Target, a bacterial HEPN domain-containing protein (possibly a single domain of it): MNDVRPERAWFEKADQDLEMARRALGPEKPLPGMACYHAQQCAEKYLKGYLIAQSISFRFVHDLVYLTQLCTTQESVFEKLMSAAEILGEYGVTMRYPMEDLEEPDIEAAREAIELAEQVVALVRRVS

Starting design, a 64-residue minibinder: QITEDDYDEPGQRLYTYYFRGQKEKEIEYLKTFSAEDLEFMIEHFQEDFDPEILALIEEVLAAA

Backbone model:
Amino acid sequence: MNDVRPERAWFEKADQDLEMARRALGPEKPLPGMACYHAQQCAEKYLKGYLIAQSISFRFVHDLVYLTQLCTTQESVFEKLMSAAEILGEYGVTMRYPMEDLEEPDIEAAREAIELAEQVVALVRRVS
Amino acid sequence: QITEDDYDEPGQRLYTYYFRGQKEKEIEYLKTFSAEDLEFMIEHFQEDFDPEILALIEEVLAAA
């Protein structure tokens, strides 16, 4: 098998999610919920891509805290992302399965989600 | 027999093919699993897998 870098496919799709998040917050008719969702998807794919690159088994779930904890076992610097994982983790559930009693994110929440996703991307790129 | 400890490898490989647009490899890979294993994947990961992936697993299962 000549498949040398499978994590690249994951990073490429994650980069598309980040671009979609940024476009969802465009100047006309912003969609903050979609921006948060794609920011969460970006972070998830980058964390999974890192684990794939390290040949580390992980449960195939959307739990960013769990994924970040696994990454921390390989690089302690990932501990800095635990707060980001907790915040972004809320958006996967909210946007995939909307809850009747939950308020939608506003533009400020979406900007934060994008910034947090960018922190995940930057860290994974730095240690990979 | 797939267990929760084993499912990460099928998910990783399947999604790598999916992200690369390699649908024939997705199907070939899924055909290596028993019907029982395919049912396990559907039952335990329906909230985690994209609908397109679940539909493909169901298609392979129905043809088995």

The site on the target combined helical residues, including Pro6, Ala9, Trp10, Lys13, Lys45 and Ile52, with loops around Asp3 and from Ser57 to His62. All structures and outcomes described here were computed, and none was measured in an experiment.

The starting binder engaged the site mainly through its first helix. Its Asp8 lay against target Phe58, Gln12 against Ile52 and Phe58, Tyr15 against Trp10 and Phe60, Thr16 against Pro6 and Trp10, and Phe19 among Ala9, Trp10, Lys13 and Lys45. Binder Glu4 and Arg20 formed salt bridges with target Arg59 and Asp3, respectively, while loop residues Asp48 and Phe49 reached target His62 and Phe60. Each variant was built on and compared with the reference, meaning the best design up to that point. Swapped residues always belong to the binder.

Phenylalanine in place of Ile2, together with glutamine in place of Asp48, was predicted to stabilize the complex. Position 2 made no lasting target contact with either side chain. Asp48 had formed a backbone hydrogen bond with target His62, whereas Gln48 rested on target Phe60, a ring that may suit a longer, neutral neighbor. The gain came despite the loss of binder Glu4's salt bridge and could not be assigned to either swap alone. Both were carried forward.

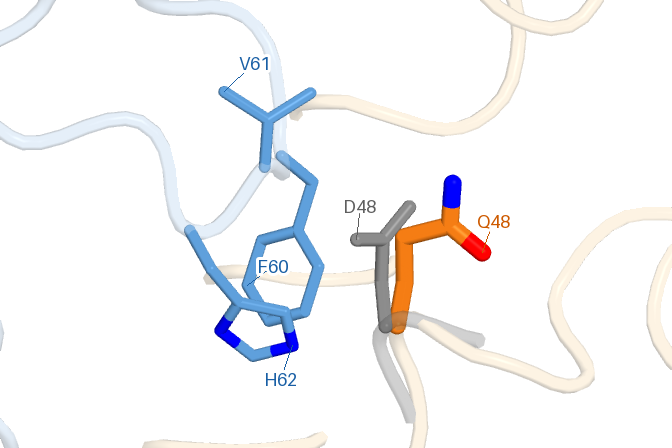
Glutamine in place of Asp48 near target Phe60, Val61 and His62, with the old side chain gray, the new one orange and target residues blue, as in all close-ups. Only one of the repeated predictions is pictured each time, with dashes for its possible hydrogen bonds; the discussion ignores those that don't recur across predictions.

With aspartate in place of Phe19, predicted affinity decreased sharply. The ring had been seated among target Ala9, Trp10, Lys13 and Lys45, and without it the binder could not be placed reliably. Although lysines might seem to invite an acid, this patch probably needed a broad nonpolar surface against the indole and the lysines' hydrocarbon stems.

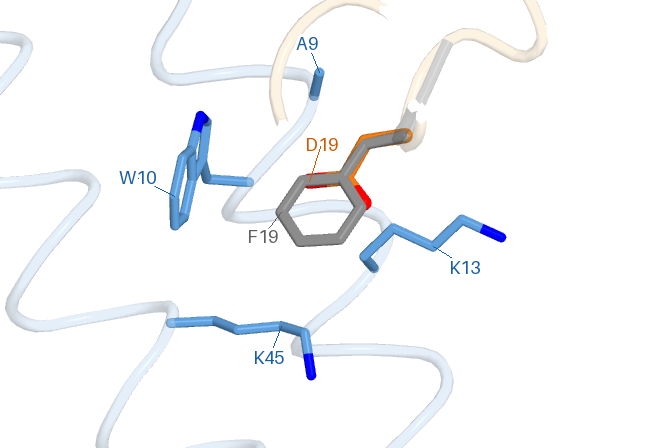
Aspartate in place of Phe19, overlaid on the reference pose, with target Ala9, Trp10, Lys13 and Lys45.

Methionine in place of Asp8 and histidine in place of Gln48 were computed to be unfavorable. In the reference, Asp8 touched target Phe58 and Arg59 and hydrogen-bonded to the Phe60 backbone, while Gln48 lay on Phe60. Methionine is a poor partner for such a bond, which may have mattered, but the variant's pose was uncertain and the swaps were not separated.

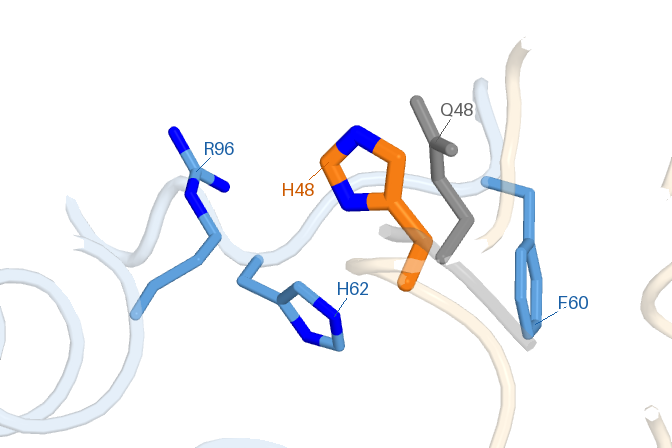
Histidine in place of Gln48, with target Phe60, His62 and Arg96.

The next variant had tyrosine in place of Thr16, valine in place of Phe19 and isoleucine in place of Phe49. Predicted binding was much weaker, and no dependable pose emerged. Thr16 had fitted against target Pro6 while hydrogen-bonding to Trp10, a space tyrosine might overfill. The other swaps removed rings from beside target Trp10 and Phe60.

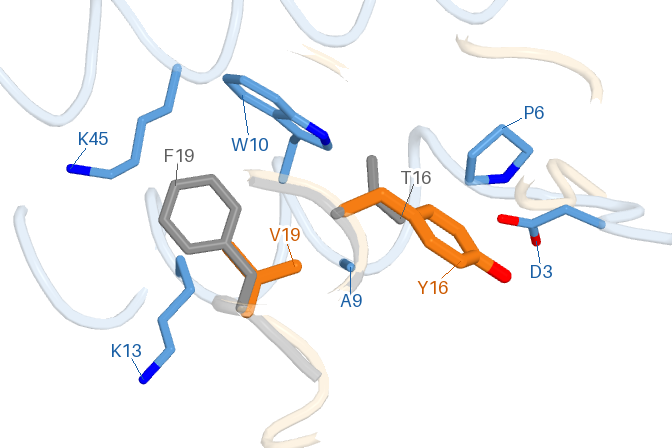
Valine in place of Phe19 and tyrosine in place of Thr16, overlaid on the reference pose, near target Asp3, Pro6, Ala9 and Trp10.

Leucine in place of Phe19, lysine in place of Arg20 and methionine in place of Gln48 were predicted to destabilize the complex greatly. The binding mode became uncertain even though the first two swaps looked conservative. Leucine lacks the flat face that had met target Trp10, and lysine keeps the charge but not the forked group that arginine offered target Asp3. Methionine's effect beside target Phe60 was unresolved.

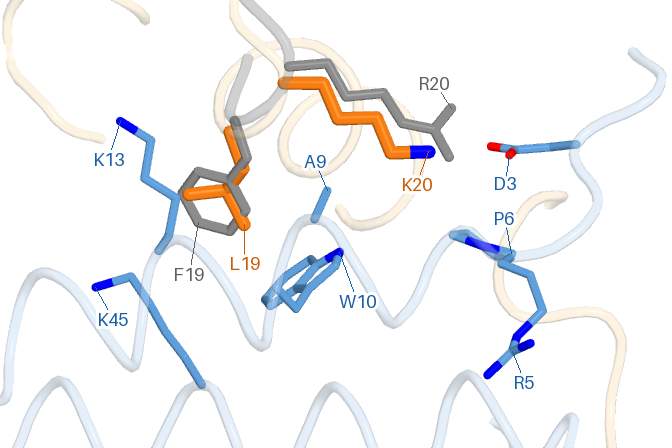
Leucine in place of Phe19 and lysine in place of Arg20, overlaid on the reference pose, near target Asp3, Ala9, Trp10 and Lys13.

For tryptophan in place of both Tyr15 and Phe19, with lysine in place of Arg20, predicted affinity decreased steeply. Both original rings had leaned on target Trp10, and Arg20 had paired with target Asp3. Two bulkier rings a helical turn apart may have crowded the site, although the lysine could also have contributed and no reliable pose was available to decide.

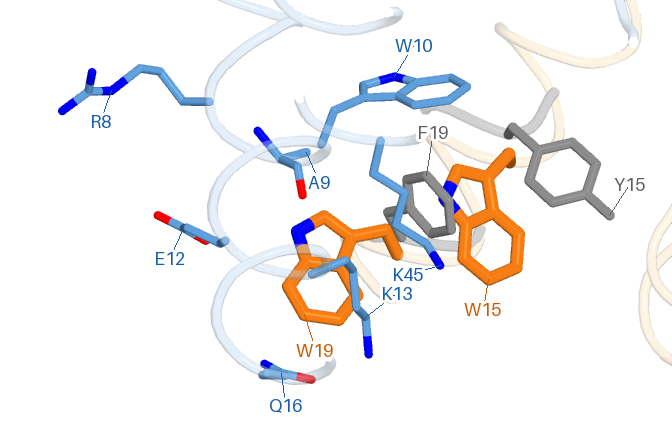
Tryptophan in place of Phe19 and Tyr15, overlaid on the reference pose, near target Ala9, Trp10, Lys13 and Lys45.

Methionine in place of Phe19 with proline in place of Phe49 was computed to be highly unfavorable, leaving the binder's placement in doubt. A flexible chain may have been a poor substitute for the rigid ring beside target Trp10. Proline also removed the ring that had met target Phe60 and could have constrained the binder's loop.

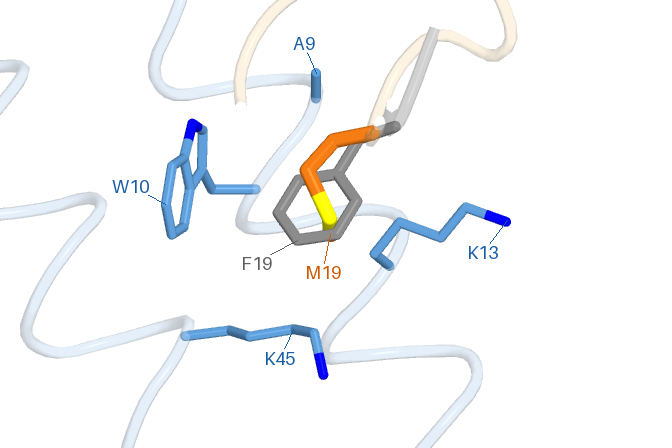
Methionine in place of Phe19, overlaid on the reference pose, with target Ala9, Trp10, Lys13 and Lys45.

Tryptophan in place of Arg20, made alone, gave far weaker predicted binding. An indole cannot reproduce arginine's salt bridge with target Asp3, and the variant had no well-defined pose. Lost charge pairing, added bulk or both were the likely cause.

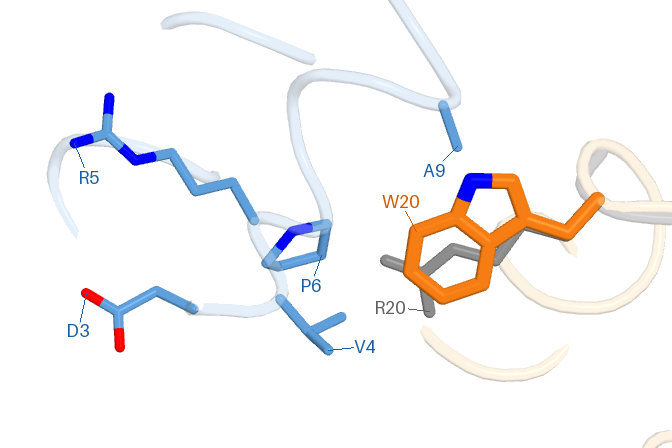
Tryptophan in place of Arg20, with target Asp3, Val4, Arg5, Pro6 and Ala9.

A variant with methionine in place of Gln12, serine in place of Arg20 and leucine in place of Gln48 was predicted to destabilize the complex severely. The glutamines had contacted target Phe58 and Phe60, respectively. Nonpolar replacements might have suited those rings, but serine was too short and lacked the charge to bridge to target Asp3. Without a trustworthy pose, the contributions remained unclear.

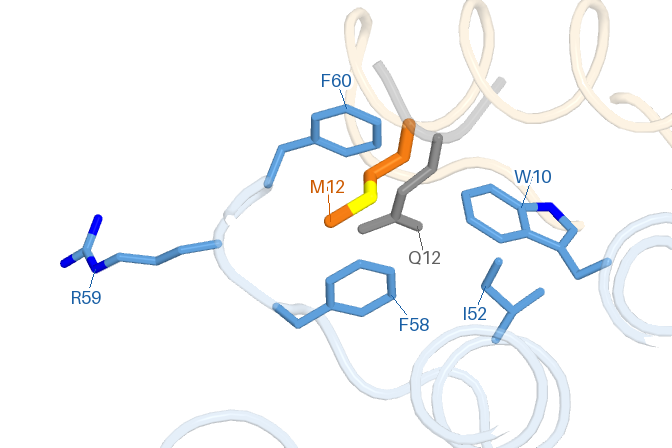
Methionine in place of Gln12, overlaid on the reference pose, near target Trp10, Ile52, Phe58 and Phe60.

With valine in place of Gln12 and lysine in place of Ala35, predicted affinity increased. Gln12 had touched only target Phe58 in the reference, whereas Val12 also reached Ile52. A compact hydrocarbon plausibly matched this nonpolar patch better than an amide did. Position 35, in the third helix, had no persistent target contact before or after, though an indirect effect was not excluded. This variant became the reference.

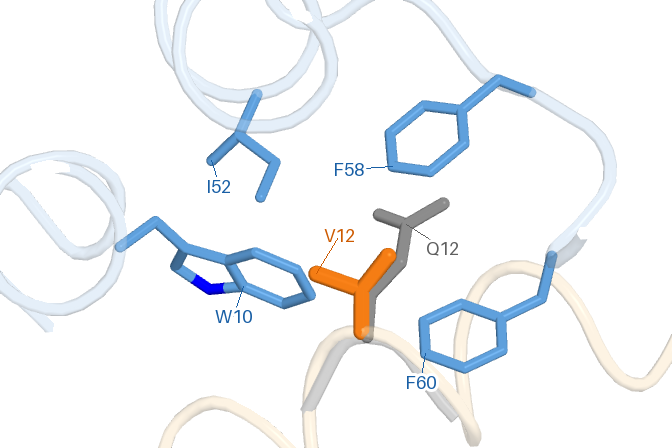
Valine in place of Gln12, with target Trp10, Ile52, Phe58 and Phe60.

Isoleucine in place of Phe45 and methionine in place of Glu47 weakened predicted binding. In the reference, Phe45 grazed target Phe60 and Glu47 formed a salt bridge with target Arg96; neither replacement kept a stable contact. The binder shifted, losing Gln48's backbone hydrogen bond to target His62 and Phe49's contact with target Phe60. The original pair may therefore have helped hold the loop in position.

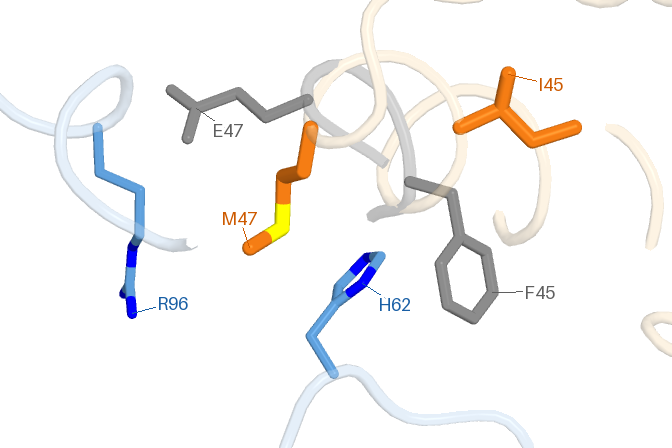
Methionine in place of Glu47 and isoleucine in place of Phe45, with the earlier binder overlaid on the new pose, near target His62 and Arg96.

Histidine in place of Tyr15, leucine in place of Phe19 and serine in place of Phe49 were together computed to be very unfavorable. The three original rings had covered target Trp10 and Phe60. Smaller or more polar side chains probably left too little packing there, consistent with the absence of a settled pose.

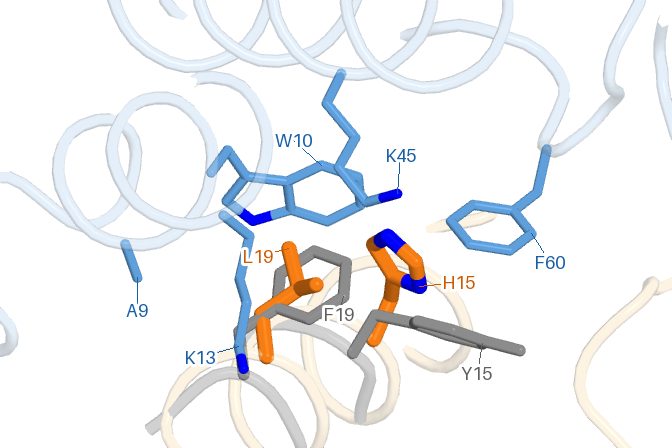
Histidine in place of Tyr15 and leucine in place of Phe19, overlaid on the reference pose, near target Trp10, Lys45 and Phe60.

Glutamine in place of Glu4, combined with tyrosine in place of Val12, produced a large decrease in predicted affinity. The first swap removed the charge that paired with target Arg59 in the reference. The second put a large ring where valine had nestled against target Ile52 and Phe58. Either could account for the loss, and the pose was too uncertain to tell.

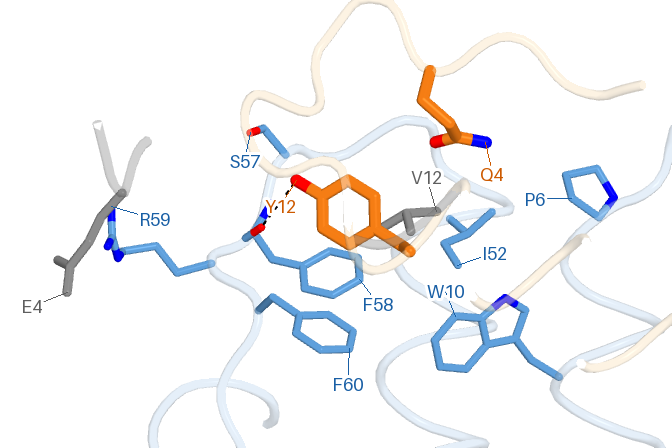
Tyrosine in place of Val12 and glutamine in place of Glu4, near target Ile52, Phe58 and Arg59.

On its own, histidine in place of Phe49 was predicted to destabilize the complex strongly. Phe49 had lain against target Phe60, but His49 contacted target Arg96 instead. A new hydrogen bond from binder His44 to the target Phe60 backbone did not compensate, suggesting that the nonpolar contact between the two rings was worth more.

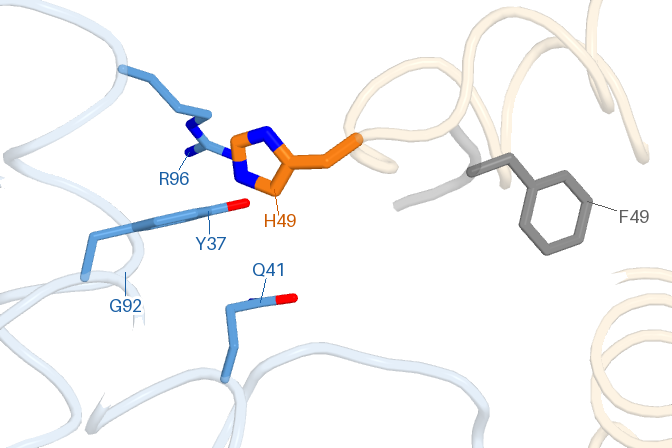
Histidine in place of Phe49, with the earlier binder overlaid on the new pose, near target Tyr37, Gln41, Gly92 and Arg96.

Threonine in place of Val12 and phenylalanine in place of Tyr15 made predicted binding much weaker. Threonine resembles valine in shape but brought a hydroxyl to the position facing target Ile52 and Phe58. Phenylalanine removed one from the ring beside target Trp10 and Phe60. No convincing pose resulted, so polarity may have mattered at either position.

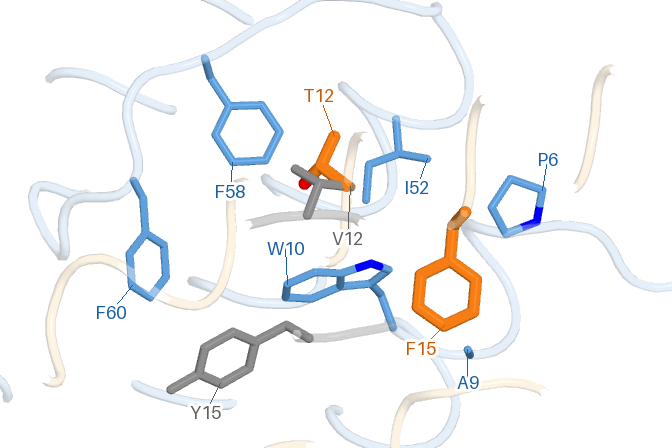
Threonine in place of Val12 and phenylalanine in place of Tyr15, near target Trp10, Ile52, Phe58 and Phe60.

With glutamate in place of Val12 and alanine in place of Arg20, the change was computed to be strongly unfavorable. Glu12 still touched target Ile52 and Phe58, probably at the cost of holding a charge against nonpolar groups. Arg20 had both paired with target Asp3 and leaned on Ala9, whereas Ala20 only brushed Ala9.

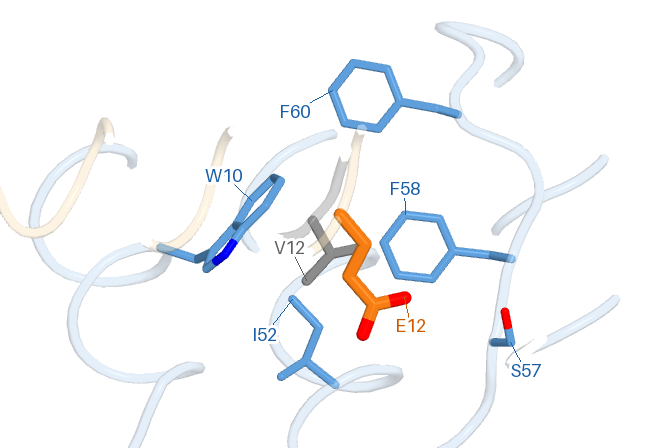
Glutamate in place of Val12, with target Trp10, Ile52, Ser57, Phe58 and Phe60.

Predicted affinity decreased greatly with phenylalanine in place of Tyr15 and aspartate in place of Glu47, and the pose was again doubtful. The shorter acid may not have reached target Arg96. Both variants containing Phe15 fared poorly, hinting at a role for the tyrosine hydroxyl, but each carried another swap, and Tyr15's packing against target Trp10 and Phe60 did not explain such a role.

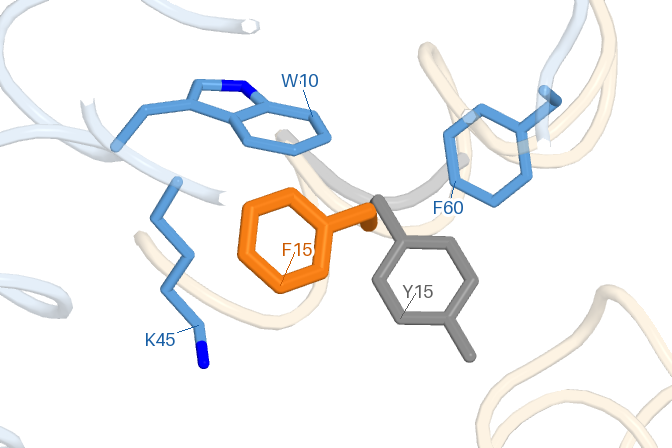
Phenylalanine in place of Tyr15, overlaid on the reference pose, with target Trp10, Lys45 and Phe60.

Alanine in place of Gly11, as a single swap, was predicted to stabilize the complex greatly. Glycine had scarcely reached target Phe60, whereas the added methyl group sat against it. The swap probably filled a small gap, and alanine's greater helix propensity may also have steadied the first helix. It was carried forward.

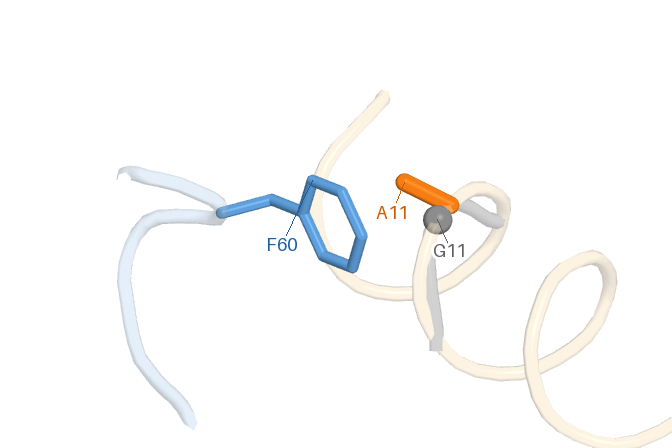
Alanine in place of Gly11, with target Phe60.

Asparagine in place of Asp8, arginine in place of Lys25 and histidine in place of Leu61 gave stronger predicted binding. Asn8 retained the contact with target Arg59 and the hydrogen bond to the Phe60 backbone, and added packing on Phe58, perhaps because a neutral amide sat more easily beside that ring. Positions 25 and 61, in the second and fourth helices, made no sustained target contact before or after, and binder Phe45 lost its contact with target Phe60. No swap could be credited individually, and all three were kept.

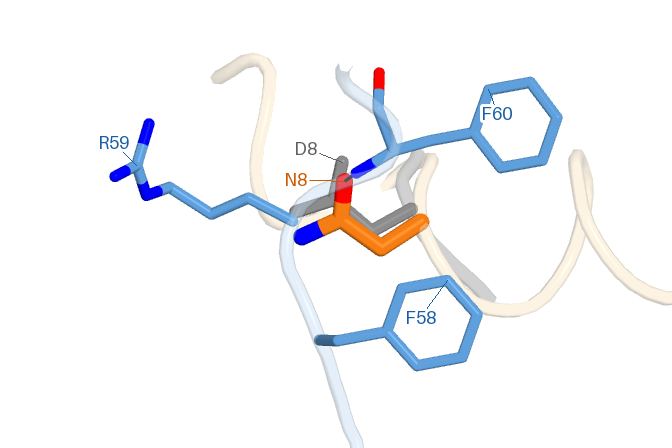
Asparagine in place of Asp8, with target Phe58, Arg59 and Phe60.

That variant was the best overall. It carried Phe2, Asn8, Ala11, Val12, Arg25, Lys35, Gln48 and His61, its interface was modelled with confidence, and its predicted binding was far stronger than that of the starting design.

Final design: QFTEDDYNEPAVRLYTYYFRGQKEREIEYLKTFSKEDLEFMIEHFQEQFDPEILALIEEVHAAA

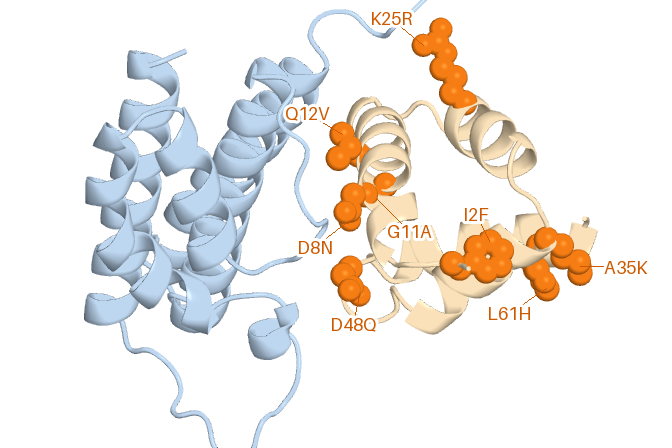
The whole final complex, with the target pale blue, the binder pale orange and side chains that differ from the start shown as orange spheres.

Taken together, the predictions favored a helix fitted closely to the target's Trp10, Ile52, Phe58 and Phe60, with a loop also covering Phe60. Single swaps gave the clearest support for binder Ala11 and Phe49 against target Phe60, Phe19 beside target Trp10, and Arg20 at target Asp3. In the final model, that arginine also hydrogen-bonded to the backbone of target Val4 and Arg5. Combined swaps gave more tentative support for a compact nonpolar residue at binder position 12, a small hydrogen-bonding residue at 8, tyrosine at 15, threonine at 16, glutamate at 47 and glutamine at 48. The last two ended up with backbone hydrogen bonds to target His62.

The predictions argued against glycine at position 11, charge at 19, a polar ring at 49 and giving up the arginine at 20. Less certainly, they disfavored bulk or polarity at 12 and even similar-looking replacements for the rings at 15 and 19.